# Side-chain swaps in a nanobody designed against Mycobacteriales thioredoxin

Target thioredoxin: MVEAAAATFDAELQSSVPVLVDLWAPWCGPCRAMAPNLEKLAQQRAGRLKIVKLNVDQAPSSAARFHVQGIPLLVLHRDGREIGRLAGAVPLAQLQNWVDGQLSEVDR

Starting nanobody (VHH): QVQLVESGGGSVQPGGSLRLSCVVSGYTSDLYEVGWFRQVPGKGLEWVSGIELETGDTYYADSVKGRFTISQDNAKNTVYLQMNSLKPEDTAMYYCAAQDDSGYWSYRPQYWGKGTQVTVSS

The two are predicted to dock like this:
Amino acid sequence: MVEAAAATFDAELQSSVPVLVDLWAPWCGPCRAMAPNLEKLAQQRAGRLKIVKLNVDQAPSSAARFHVQGIPLLVLHRDGREIGRLAGAVPLAQLQNWVDGQLSEVDR
Amino acid sequence: QVQLVESGGGSVQPGGSLRLSCVVSGYTSDLYEVGWFRQVPGKGLEWVSGIELETGDTYYADSVKGRFTISQDNAKNTVYLQMNSLKPEDTAMYYCAAQDDSGYWSYRPQYWGKGTQVTVSS
Repeated sequence: MVEAAAATFDAELQSSVPVLVDLWAPWCGPCRAMAPNLEKLAQQRAGRLKIVKLNVDQAPSSAARFHVQGIPLLVLHRDGREIGRLAGAVPLAQLQNWVDGQLSEVDR
Repeated sequence: QVQLVESGGGSVQPGGSLRLSCVVSGYTSDLYEVGWFRQVPGKGLEWVSGIELETGDTYYADSVKGRFTISQDNAKNTVYLQMNSLKPEDTAMYYCAAQDDSGYWSYRPQYWGKGTQVTVSS
């Protein structure tokens, strides 16, 4: 799992595997509840999925590109292009199913 | 209608202690969390600590963990930040902020106090 700075964010999206961006802030209770789920997903999908954390307070211009109205917001990318979004904290199983479903839809 | 009033700021030497208070008035049943942010002039806001009002669960930024303690006194509608082992780097304007239930989806806390200055210098 990678924490991105504003200067490095675009480079982090350039990856041979899909990139899941977590838009978060430390003051956000649901974001804190999601952190263990994201850590487990990163371990389970190592080498097949890259997770990039973007702190919206530290990189506001990068966060603004997503038109964020609320956090946590998960944005899935493939080949540098957004392919799906998931708003709000969800259980690990739902997170796993959503990510896998999005990647299966794009492969078809 | 929710108002947050901070107090307890001041000047202390390194290693000293201060306790900040945040009195919450205009209470609504929708408040979920009260917390503290700080700002050094010319820098962005930094989250410091938060307390979930219903559960009493507490959270801290890594930079203050072990030195600061957030607590609540529901009888006085007050949230406290006990700041121990203060360092010059802790010098900032400290703001109390609150989030309601819809704040799970908010980009920023909805309610803010006016701030109280904390200065740590010899």

The site surrounds the target's redox motif, where Trp27 and Cys28 lead into a helix bearing Gly29, Pro30 and Arg32. Nearby lie Val56, the Val68–Pro72 loop and Ala87–Ala89. Initially, binder Phe37, Trp47, Gln99 and Pro109 gather around target Trp27, while binder Glu33, Glu52 and Tyr59 meet target Arg32.

Numbering is sequential along each chain and follows no antibody scheme. All structures and outcomes here are computed predictions, not measurements. Each trial modifies the parent, the best design up to that point.

## Trial 1: E33F/P109Y

In the parent, CDR1 Glu33 forms a salt bridge with target Arg32, and CDR3 Pro109 rests against target Trp27. With both made aromatic, the modelled interaction gets weaker. No reliable pose emerges, so lost charge pairing and crowding are only possible explanations.

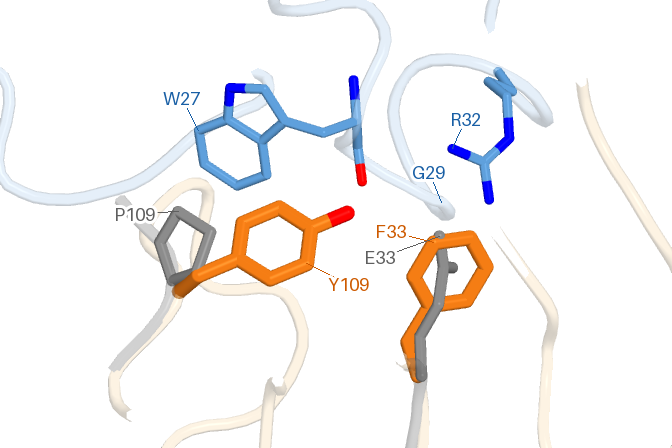
E33F/P109Y overlaid on the parent's pose near target Trp27 and Arg32, with old side chains gray, new ones orange and target residues blue. Each close-up shows one of several predicted models, with close polar atoms joined by dashes; the text follows the consensus of the predictions, so the two can differ.

## Trial 2: Y107G

CDR3 Tyr107 touches target Val56 and Val68 and hydrogen-bonds to the Val56 backbone. Removing its side chain is predicted to be neutral, and the parent stays. Gly107 only grazes target Trp27, against which binder Arg108 now packs in place of Gln99. The tyrosine apparently adds little net benefit.

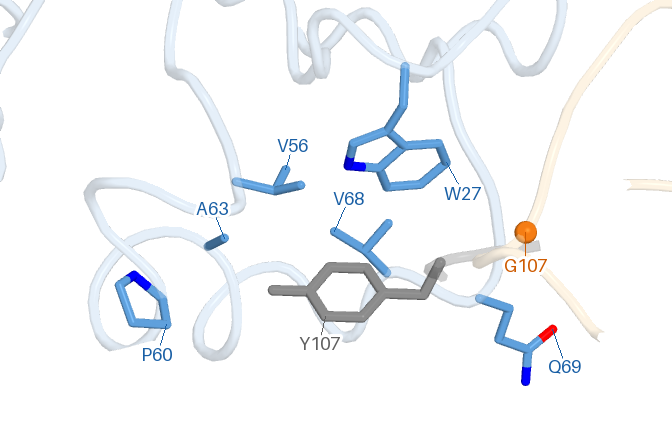
Y107G beside target Trp27, Val56 and Val68.

## Trial 3: G103D/Y107L

CDR3 Gly103 has no steady partner, while Tyr107 lies against target Val56 and Val68. The double swap comes out ahead in the prediction and becomes the parent.

Asp103 meets target Ala89, and Leu107 lies along target Val68–Ile71, although binder Gln99 loses its packing against Trp27. Backbone-to-backbone hydrogen bonds form with target Ala89 and Gln69. These may anchor CDR3 at two points, but neither swap can be credited alone.

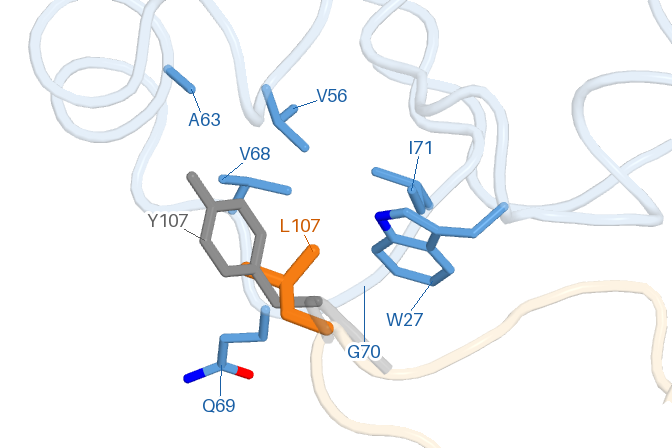
Y107L beside the target's Val68–Ile71 stretch.

## Trial 4: E52D/S102R/L107W

CDR2 Glu52 pairs with target Arg32, CDR3 Ser102 brushes target Pro30, and Leu107 follows the target's Val68 loop. The predicted effect is strongly negative, and the swaps are discarded. Without a dependable pose, the shorter acid, added positive charge and bulky indole all remain possible causes.

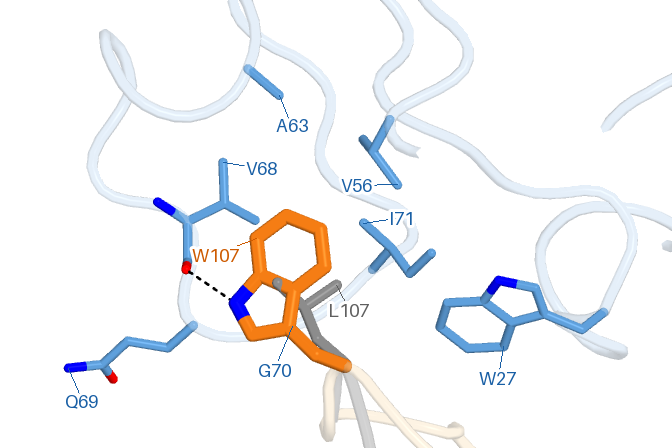
L107W near target Trp27, Val68 and Ile71.

## Trial 5: S102G

Binder Ser102 makes only glancing contact with target Pro30. Glycine comes out level in the prediction and is not adopted. Its contact is equally faint, suggesting that the serine hydroxyl contributes little.

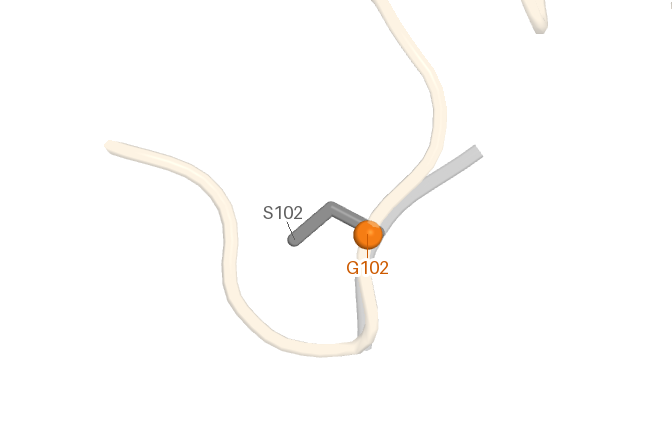
S102G, with no target residue close enough to draw.

## Trial 6: Y59W/L107Y

CDR2 Tyr59 leans on target Arg32, and Leu107 contacts target Val68–Ile71. Enlarging both is predicted to be deleterious, so the parent stands.

Trp59 still meets Arg32. Tyr107 keeps the backbone bond to target Gln69 but packs against Val56 instead of the loop. The binder also loses the Glu52 salt bridge and Asp103's packing against target Ala89. Either larger ring might shift how the binder sits.

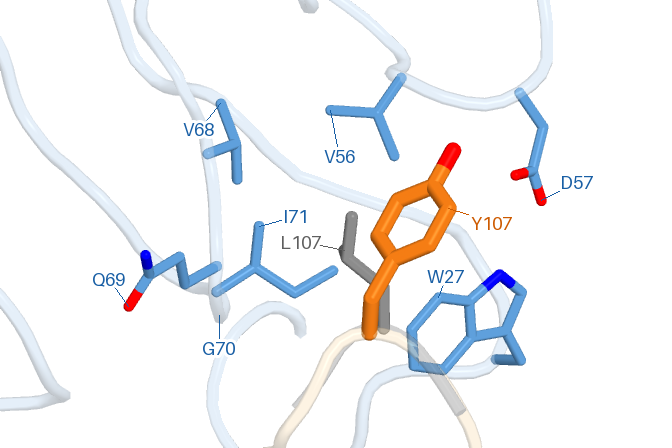
L107Y among target Val56, Val68 and Gln69.

## Trial 7: Y32F/Y104I

CDR1 Tyr32 rests on target Gly29. CDR3 Tyr104 covers target Gly70, Ile71, Ala87 and Gly88 and hydrogen-bonds to the Gly70 backbone. The modelled interaction is essentially unchanged by the swaps, and neither is kept.

Phe32 scarcely reaches Gly29, and Ile104 covers the same patch without the hydrogen bond. Binder Leu107 loses its Gln69 bond and Gly70 contact. Nonpolar coverage at position 104 may therefore matter more than the hydroxyl.

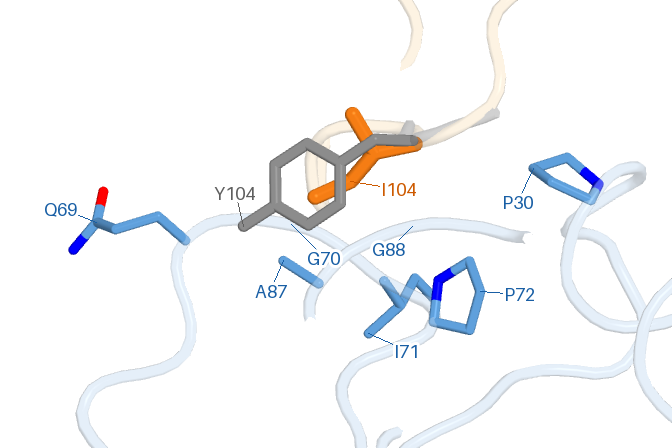
Y104I facing target Gly70, Ile71, Ala87 and Gly88.

## Trial 8: Y59T

Binder Tyr59 lies against target Arg32. Its threonine replacement comes out behind in the prediction and is dropped. Thr59 still touches the arginine, but the Glu52 salt bridge disappears, as does the packing of Asp103 against target Ala89 and Leu107 against target Gly70. A broad ring may position the arginine better than a small, branched side chain can.

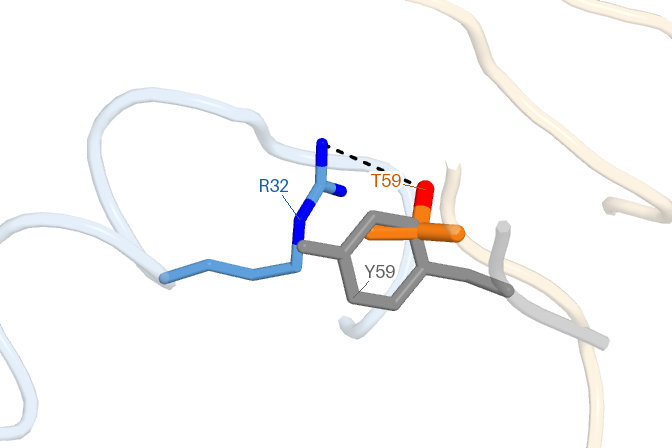
Y59T next to target Arg32.

## Trial 9: D103Y/W105M

Binder Asp103 touches target Ala89 and bonds to its backbone. CDR3 Trp105 spans target Trp27–Pro30 and pairs with the Ile71 backbone. Together the swaps have a negligible predicted effect, leaving the parent in place.

Both backbone bonds survive. Tyr103 adds contact with target Gly88 and a hydrogen bond to the Ala87 backbone, whereas Met105 misses Gly29 and Pro30, and binder Leu107 loses its Gln69 bond. Gains and losses may cancel.

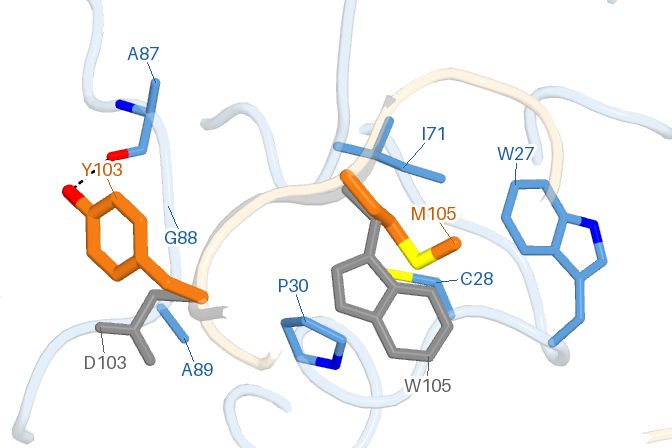
W105M and D103Y with target Trp27, Cys28 and Ala87–Ala89.

## Trial 10: Y59E

This swap puts an acid where binder Tyr59 meets target Arg32. The modelled interaction weakens, and tyrosine stays. Glu59 touches the arginine without forming a salt bridge, while the Glu52 bridge and Asp103's packing against target Ala89 are lost. With two binder glutamates already nearby, a third plausibly offers less than the ring does.

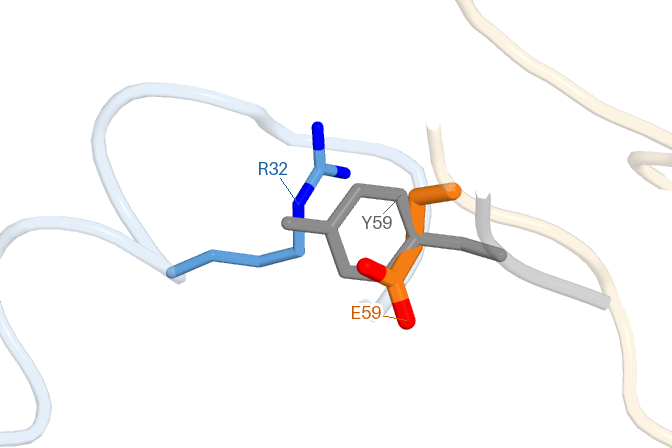
Y59E alongside target Arg32.

## Trial 11: S106E

CDR3 Ser106 lightly brushes target Trp27, Gln69 and Gly70. Glutamate here is predicted to be beneficial and is carried forward. It brushes the same residues, and the Glu52 bridge and Asp103 packing again disappear. The contacts do not explain the gain, and they caution against blaming the position 59 results on those two losses alone.

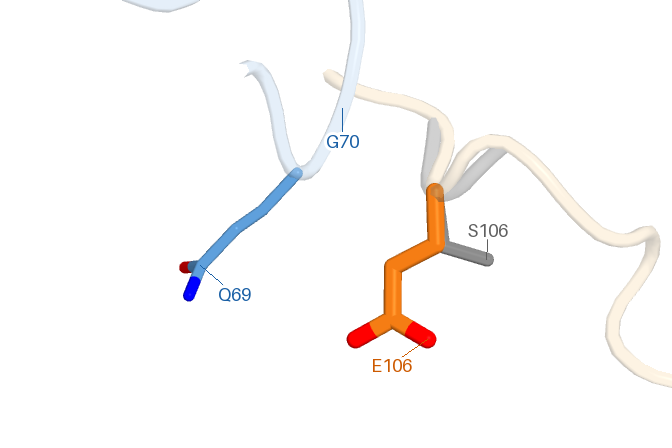
S106E near target Gln69 and Gly70.

## Trial 12: S29F/Q99N/W105Y

In the parent, CDR1 Ser29 and CDR3 Gln99 lack steady target contacts, while Trp105 covers target Trp27–Pro30. The modelled interaction gets stronger, making this variant the parent.

Phe29 and Asn99 find no steady partner either, and Tyr105 preserves tryptophan's packing and its backbone bond to target Ile71. Binder Glu33 gains a hydrogen bond to the target Gly29 backbone, and Glu52 regains its salt bridge. The smaller ring may let the binder settle against the helix, though the three contributions cannot be separated.

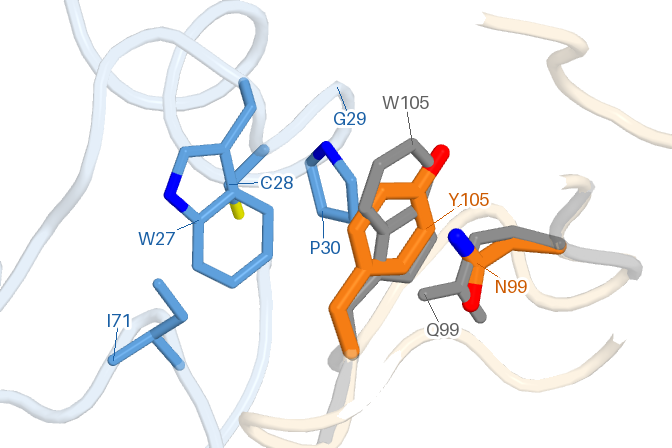
W105Y and Q99N with target Trp27–Pro30 and Ile71.

## Trial 13: L107Q

Binder Leu107 contacts target Val68, Gly70 and Ile71 and shares a backbone bond with Gln69. Glutamine falls far behind in the prediction and is rejected. Only the Val68 contact remains, probably because a polar amide is poorly suited to this largely nonpolar surface.

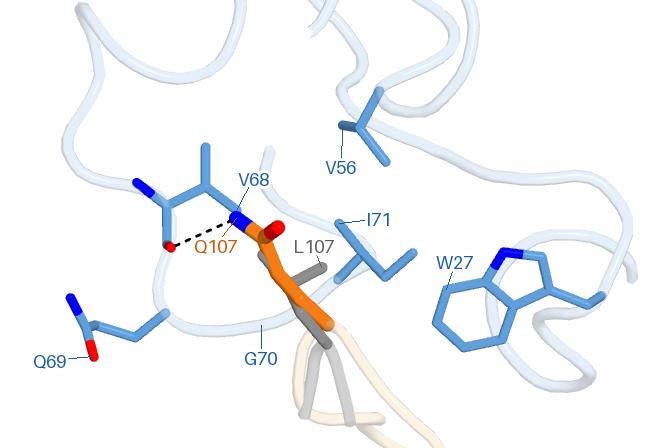
L107Q by target Val68–Ile71.

## Trial 14: D103L/Y104I

Binder Asp103 bonds to the target Ala89 backbone, and Tyr104 occupies the patch formed by target Gly70, Ile71, Ala87 and Gly88. The pair is predicted to be strongly deleterious, and the parent is retained.

Leu103 takes over that patch, losing the Ala89 bond. Ile104 moves to target Trp27, Cys28 and Pro30 and bonds to the Ile71 backbone, the role Tyr105 has in the parent. CDR3 appears to have slipped by one residue.

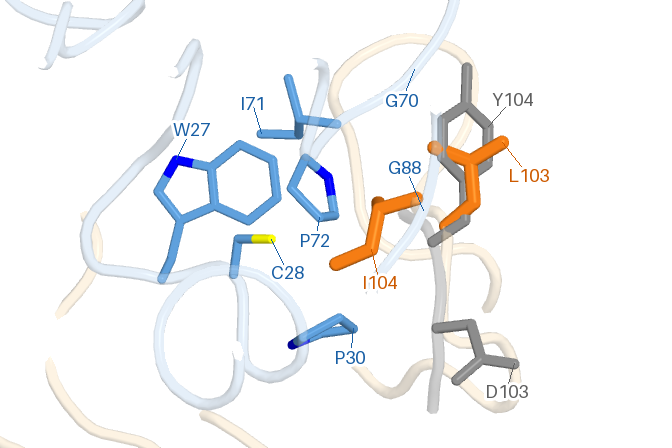
Y104I and D103L amid target Trp27, Pro30, Ile71 and Gly88.

## Trial 15: D103I

Here only binder Asp103, the backbone partner of target Ala89, changes. The modelled interaction becomes much weaker, so aspartate stays.

Ile103 shifts onto target Gly70, Ala87 and Gly88, while Tyr104 loses its Gly70 bond and reaches target Trp27 and Cys28. Binder Tyr32 moves from target Gly29 to Pro30, and the Glu52 bridge breaks. Branched aliphatic residues at 103 seem to compete for their neighbor's patch. Charge need not be essential, since tyrosine keeps the Ala89 bond in trial 9.

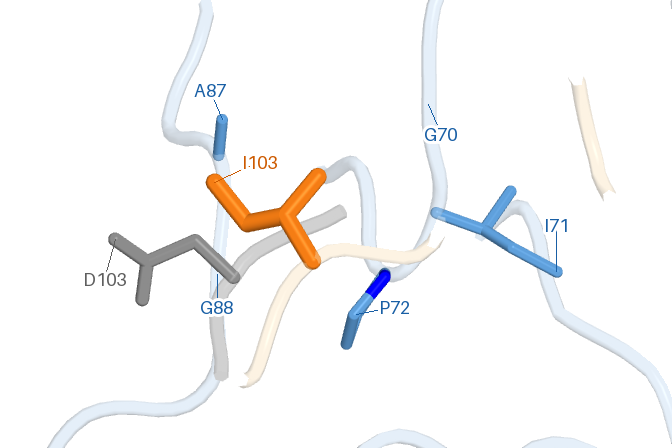
D103I near target Gly70, Ala87 and Gly88, with the parent overlaid on the new pose.

## Trial 16: Y32L

Binder Tyr32 sits against target Gly29. Leucine has a large negative predicted effect and is not kept. It makes no steady contact, and neighboring Glu33 loses its bond to the Gly29 backbone. A flat ring probably suits the exposed backbone at this glycine better than a shorter, branched chain.

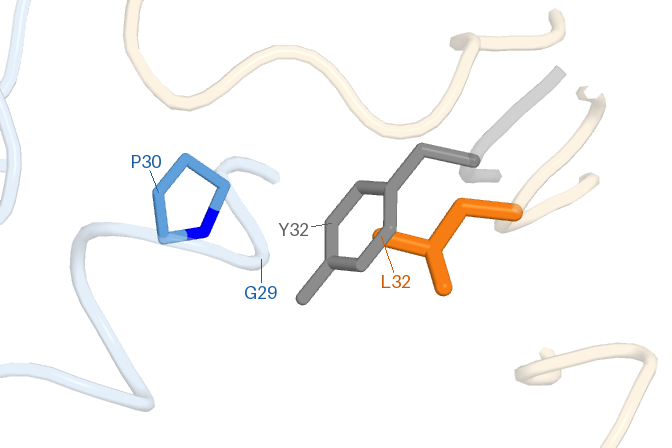
Y32L opposite target Gly29 and Pro30.

## The resulting design: S29F/Q99N/G103D/W105Y/S106E/Y107L

The best design, from trial 12, is: QVQLVESGGGSVQPGGSLRLSCVVSGYTFDLYEVGWFRQVPGKGLEWVSGIELETGDTYYADSVKGRFTISQDNAKNTVYLQMNSLKPEDTAMYYCAANDDSDYYELRPQYWGKGTQVTVSS

It combines the swaps of trials 3, 11 and 12 and comes out far ahead of the start in the prediction, with a confidently modelled interface.

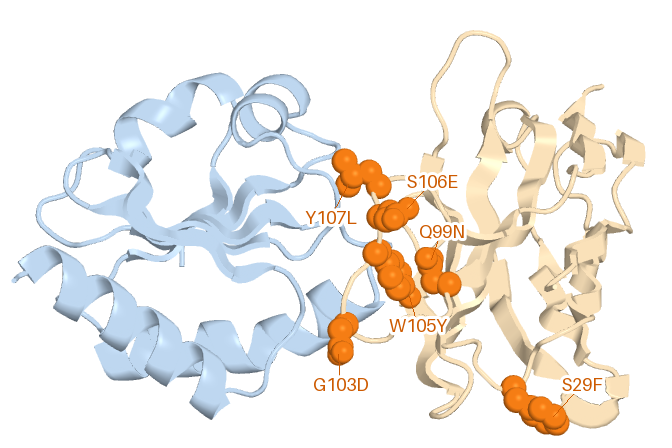
The final complex, with the target pale blue, the binder pale orange and side chains that differ from the start as orange spheres.

## What the target wants from a binder

The predictions favor a CDR3 whose backbone pairs with target Ala89, Ile71 and Gln69 through binder positions 103, 105 and 107. Aspartate suits 103, tyrosine at 105 covers target Trp27–Pro30, and nonpolar leucine at 107 fits the Val68 loop. Position 104 supplies hydrophobic coverage, from tyrosine or possibly isoleucine. Glutamate is favored at 106 for unclear reasons.

Elsewhere, the favored design keeps aromatic Tyr32 against target Gly29 and surrounds target Arg32 with Glu33, Glu52 and Tyr59. Framework Phe37 and Trp47 pack against target Trp27, although no trial tests them.

The predictions argue against branched aliphatic residues at binder positions 32 and 103, glutamine at 107, and threonine or glutamate at 59. Added hydrophobicity appears counterproductive when it pulls CDR3 out of register with the target's backbone.